# Reading a minibinder interface, edit by edit

The target is a response regulator receiver protein from Burkholderiaceae: MTSDRHSRRCHPWTERKVQADSSRLHVLVVDDNINAAQALAAYLSFEGMECRLAYGGAEAIRMGTDWNPDVIIMDISMPECNGFQAALALRHDERTSPIAIIAFTALDESEVRRHLTNHEFDGYCQKGQEPAHLTALITRLAQTNGGVSALRS

The starting design is a 92-residue minibinder: SFEEFLKQVAQAMWEYARFMSGDDEGVSKEEFLEEFEESAESYRGESDSEEGEELIEKVRKLYSADEEESKKIFKELVEMLREFLRALRRRR

The site is largely helical. The target's stretch from Asn35 to Glu47 includes small alanines and the aromatic rings of Tyr43 and Phe46, while nearby loops present Arg24, Asn33 and Lys127. The binder meets this surface with its helices 1 and 4.

All structures and effects on binding described here come from computer prediction, not from measurement at the bench. Each edit is made to the binder and judged against the working design, the best version so far.

## 1. What does Leu85Glu do in helix 4?

Result: The edit is expected to hurt. Leu85 rests against the target's Ser45 and Phe46. Glutamate keeps those contacts and adds a salt bridge to target Arg24, but binder Arg89 loses its hydrogen bonds to the target backbone at Ser45 and Met49. The new charge pair apparently cannot make up for that, so leucine stays.

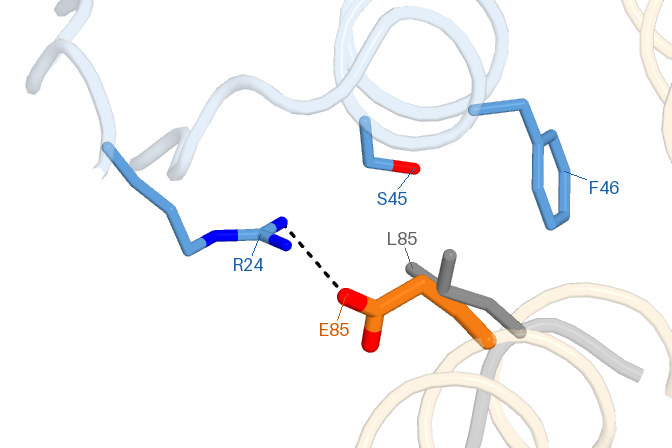
Leu85Glu, with the old side chain in gray, the new one in orange, and target Arg24, Ser45 and Phe46 in blue. These views use one predicted model apiece and draw its polar contacts as dashes; the text counts only contacts that most of the models share.

## 2. How does Arg89Leu fare, one turn along?

Result: This is expected to hurt badly. Although it lies near the target's like-charged Arg24, Arg89 forms a salt bridge with target Glu50 and hydrogen bonds to the backbone of Ser45 and Met49. Leucine can do neither and only grazes Arg24, which probably explains the cost.

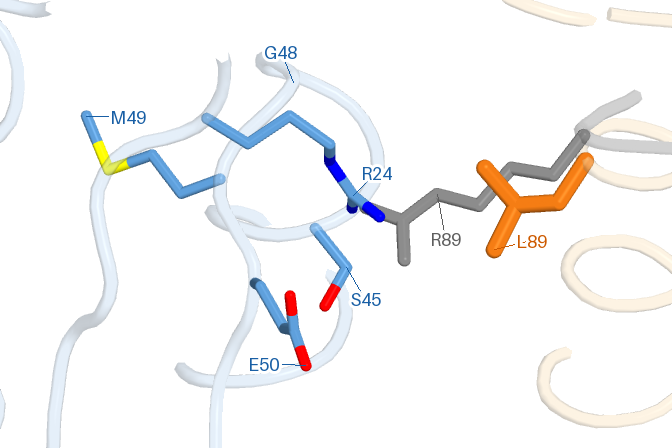
Arg89Leu beside target Arg24, Ser45, Met49 and Glu50.

## 3. What happens with Leu6Tyr in helix 1?

Result: Tyrosine is expected to hurt a great deal. Leu6 lies against target Phe46, and after the edit the binder can no longer be placed reliably. The larger ring may not fit there, though no dependable structure shows this.

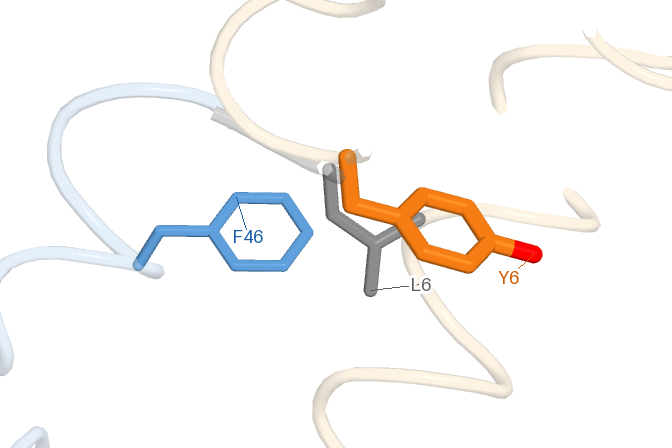
Leu6Tyr next to target Phe46.

## 4. What comes of reversing a charge with Glu3Arg?

Result: The reversal is expected to help greatly, and Arg3 joins the working design. Near the start of helix 1, both glutamate and arginine merely brush target Phe46, so these contacts do not explain the gain.

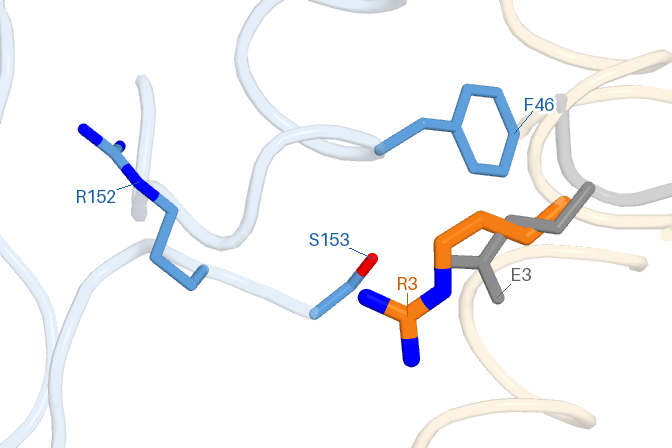
Glu3Arg with target Phe46, Arg152 and Ser153.

## 5. How does Lys29Met play out in helix 2?

Result: It is expected to help, and Met29 is carried forward. Neither side chain has a lasting contact with the target, but helix 1 shifts its interactions. The binder's Ser21 and the backbone of its Ala17 gain hydrogen bonds to target Asn33, and binder Arg18 gains one to the backbone of target Lys127. Meanwhile, binder Trp14 loses contact with target Ala39. The benefit seems indirect, perhaps arising from how the binder's helices settle together.

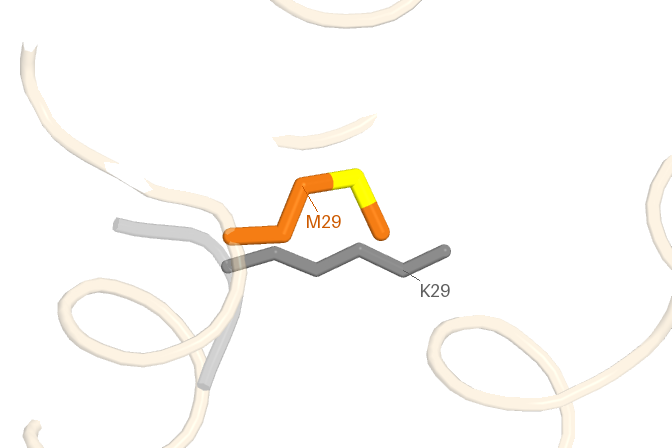
Lys29Met, with no target residue near enough to draw.

## 6. Does Gly26Asp in a loop change anything?

Result: Little change is expected, and glycine stays. Aspartate adds charge and restricts the backbone, but neither residue steadily engages the target.

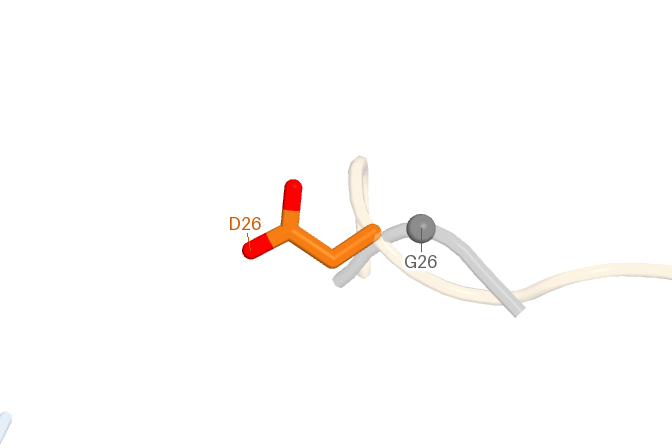
Gly26Asp, with no target residue in drawing range.

## 7. What about Ser39Lys in helix 2?

Result: Predicted binding is about the same, so the edit is not kept. The long, positive lysine finds no consistent partner on the target, just as serine has none.

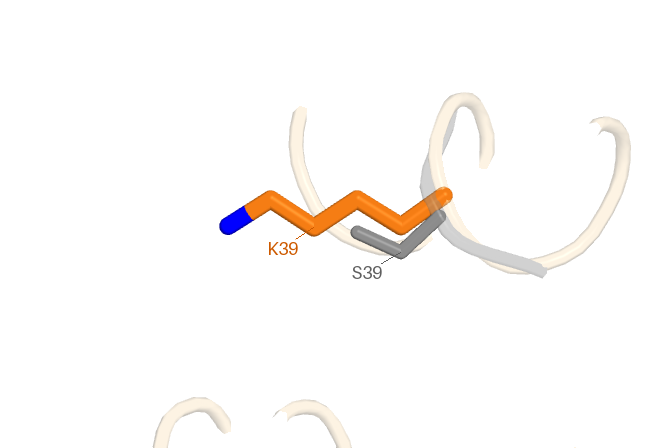
Ser39Lys, with no target residue close enough to show.

## 8. Where does Val78Ile lead in helix 4?

Result: The swap is expected neither to help nor to hurt. Both branched, nonpolar side chains lean on target Gln38, and the extra carbon seems to add nothing. Valine remains.

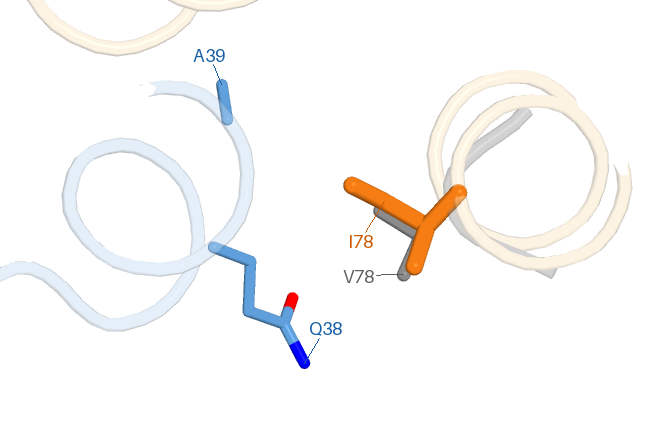
Val78Ile beside target Gln38 and Ala39.

## 9. What follows from Arg18Leu in helix 1?

Result: No real difference is expected, and arginine stays. Arg18 lies along target Lys127 and hydrogen bonds to its backbone. Leucine gives up that bond and only skims target Ala36, Lys127 and Gly128, while binder Trp14 regains contact with target Ala39. Either the bond contributes little or the restored packing offsets its loss.

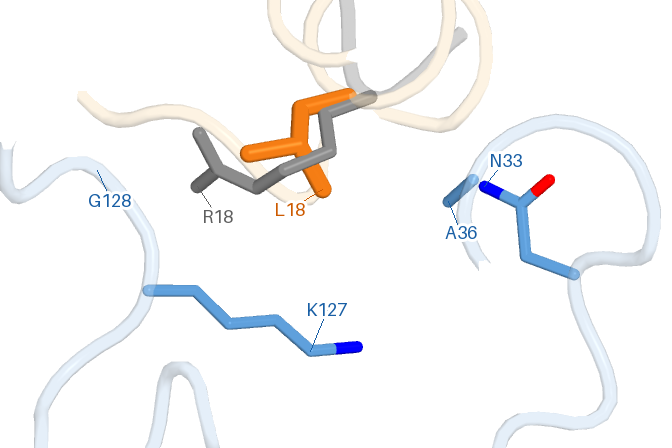
Arg18Leu with target Asn33, Ala36, Lys127 and Gly128.

## 10. What does Asp23Glu do in a loop?

Result: This edit is expected to be neutral and is set aside. Asp23 makes glancing contact with target Asn33, Ala106 and Lys127. The longer glutamate forms a salt bridge with Lys127 but also approaches the target's negative Asp31 and Asp75, so attraction and repulsion may cancel.

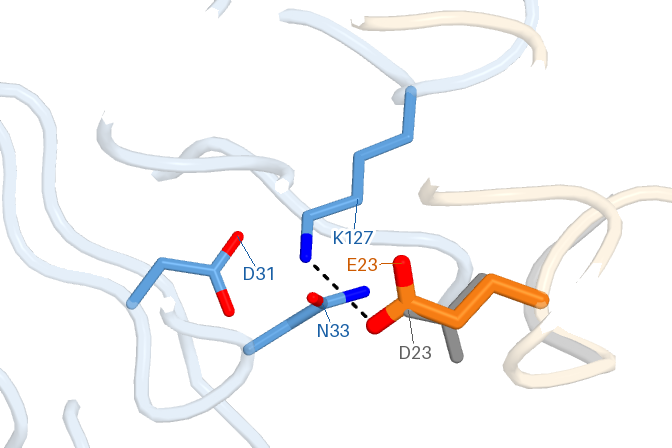
Asp23Glu near target Asp31, Asn33 and Lys127.

## 11. How does Arg92Lys fare at the binder's tail?

Result: The prediction hardly moves, and arginine is retained. Arg92 sits near the target's positive Arg24, whereas lysine has no settled contact. That pairing of like charges appears to cost little.

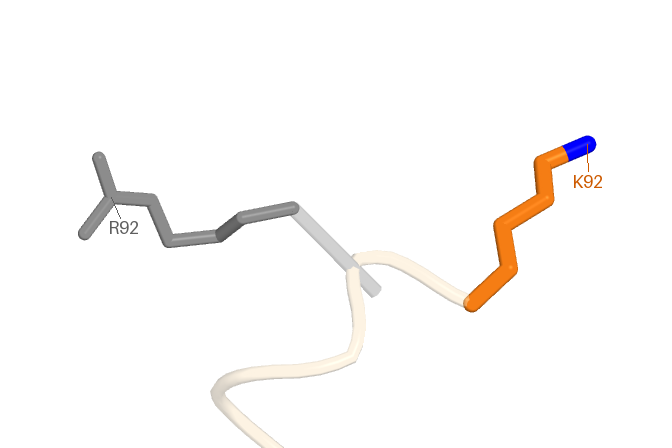
Arg92Lys, with the old binder laid onto the new pose and no target residue near enough to draw.

## 12. What happens with Ala17Gly in helix 1?

Result: Removing the methyl group is expected to hurt severely. Ala17 nestles against target Asn35 and Ala36, with its backbone hydrogen bonded to target Asn33. Glycine keeps only a faint touch on Asn33. Binder Ser21 and Arg18 also lose their hydrogen bonds to the target, though Arg18 picks up contact with target Gly128. Lost packing and glycine's tendency to loosen helices could both contribute.

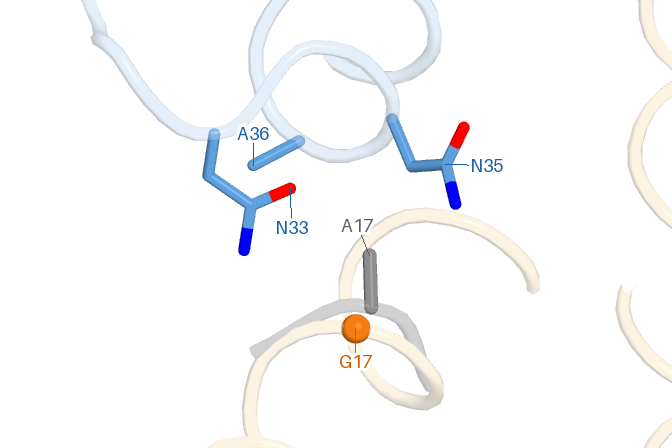
Ala17Gly facing target Asn33, Asn35 and Ala36.

## 13. What does an aromatic ring do in Leu85Phe?

Result: Phenylalanine is expected to hurt sharply. Leucine fits against target Ser45 and Phe46, while the variant has no trustworthy placement on the target. Together with Leu85Glu, this suggests that the position prefers a nonpolar side chain of moderate size.

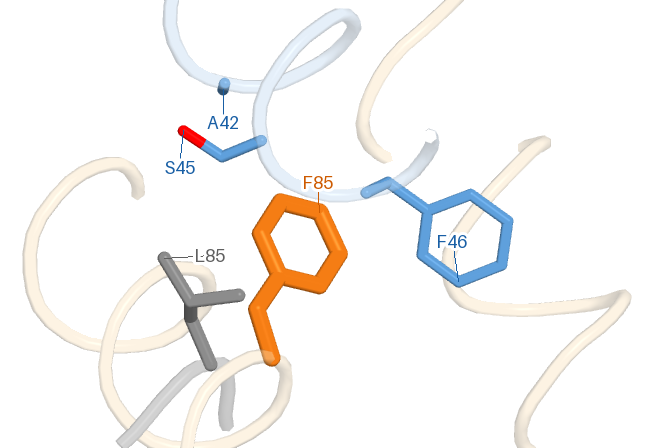
Leu85Phe with target Ala42, Ser45 and Phe46.

## 14. How does Leu81Val play out in helix 4?

Result: It is expected to hurt a great deal. Leu81 contacts target Phe46, and with valine the binding arrangement becomes uncertain. Valine is also nonpolar, but it is shorter and less suited to helices, so reach or helix stability may be the problem.

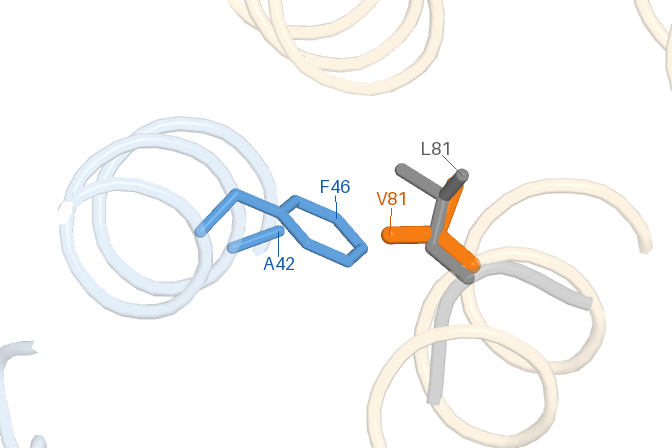
Leu81Val laid onto the earlier design's pose, beside target Ala42 and Phe46.

## 15. What comes of Ala10Asn in helix 1?

Result: This edit is expected to hurt badly. Ala10 tucks against target Ala42 and Tyr43, and the asparagine variant yields no dependable complex. A larger, polar side chain probably lacks room here.

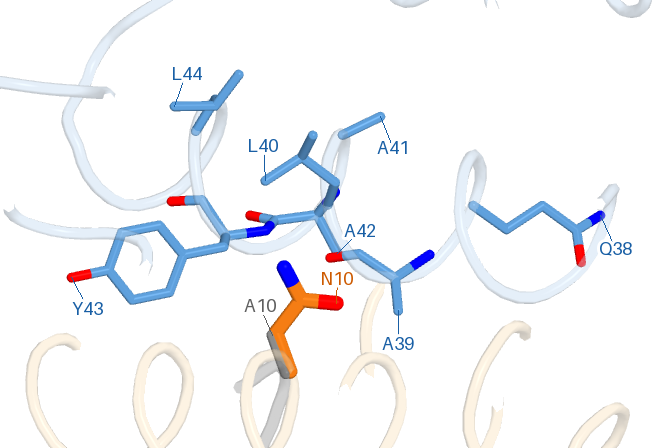
Ala10Asn laid onto the earlier design's pose, with target residues Gln38 through Leu44.

## 16. Does Glu25Asp in a loop make a difference?

Result: Essentially none is expected, so glutamate stays. Glu25 has no persistent target contact, and aspartate, with the same charge, only grazes target Lys127 and Gly128.

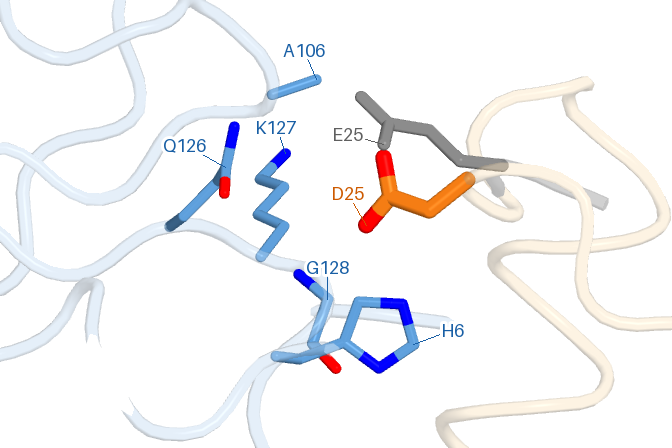
Glu25Asp near target Ala106, Gln126, Lys127 and Gly128.

## 17. What does a charge do in Leu81Glu?

Result: Glutamate is expected to hurt severely. It replaces the leucine that meets target Phe46, and the binder's position is again unresolved. Burying a charge beside that ring is probably costly, although Leu81Val suggests that shape matters too.

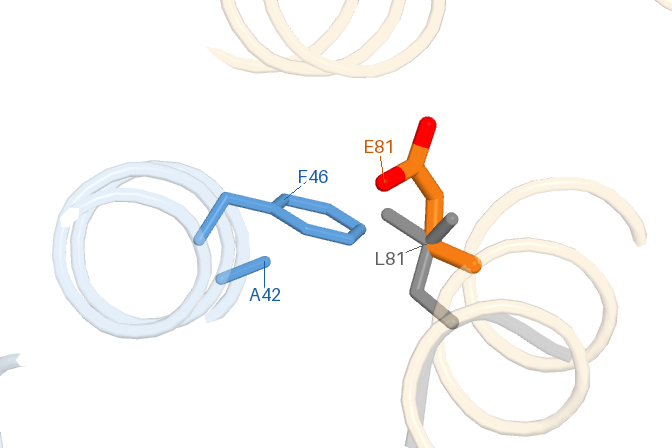
Leu81Glu laid onto the earlier design's pose, with target Ala42 and Phe46.

## 18. How does Phe74Thr fare in helix 4?

Result: The smaller residue is expected to hurt greatly. Both side chains contact target Asn35, but with threonine, binder Arg18 loses its hydrogen bond to the backbone of target Lys127. Arg18Leu sheds that bond without an evident penalty, so the contacts fall short of an explanation. The ring may cover Asn35 more fully or support the binder's own fold.

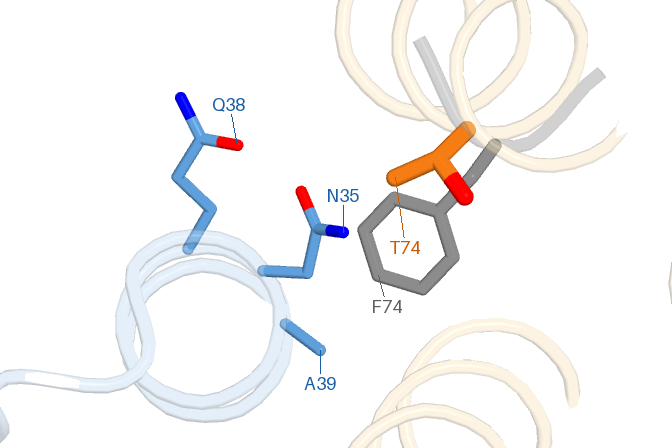
Phe74Thr beside target Asn35, Gln38 and Ala39.

## The final design

The best design carries Glu3Arg and Lys29Met and is predicted to bind far better than the starting one. Its interface is modelled with confidence, and in this final structure Arg3 hydrogen bonds to the backbone of target Phe46, a possible clue to its benefit.

Its sequence is: SFREFLKQVAQAMWEYARFMSGDDEGVSMEEFLEEFEESAESYRGESDSEEGEELIEKVRKLYSADEEESKKIFKELVEMLREFLRALRRRR

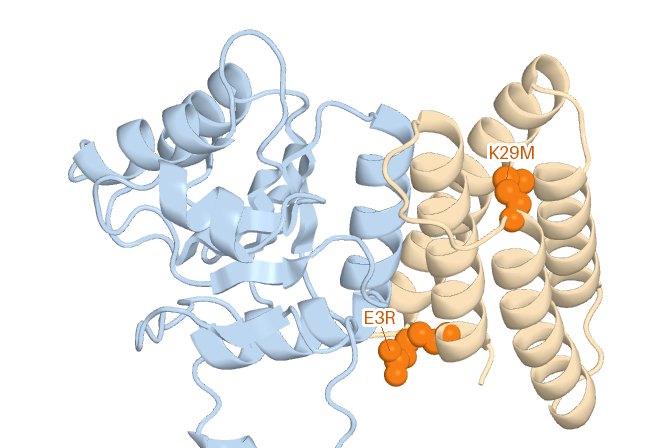
The whole final complex, with the target in pale blue, the binder in pale orange and the side chains from Glu3Arg and Lys29Met as orange spheres.

## What this target wants from a binder

The predictions favor leucines around target Phe46, supplied by binder positions 6, 81, 85 and the untested 88. They favor alanine at binder positions 10 and 17, close against the target helix, and phenylalanine over threonine at 74. Position 89 suits arginine, which reaches both the target backbone and Glu50. Binder Lys7, which pairs with target Glu47, and Gln11 and Trp14, which lie against largely nonpolar target residues, also form part of the interface but go untested.

Arginine at binder position 3 and methionine at 29 are favored for less certain reasons, while the edits tried at 18, 39, 78 and in the loops make little difference. The predictions argue against aromatic, shorter or charged replacements in the leucine cluster, against asparagine at 10 or glycine at 17, and against gaining a salt bridge at the expense of Arg89's hydrogen bonds.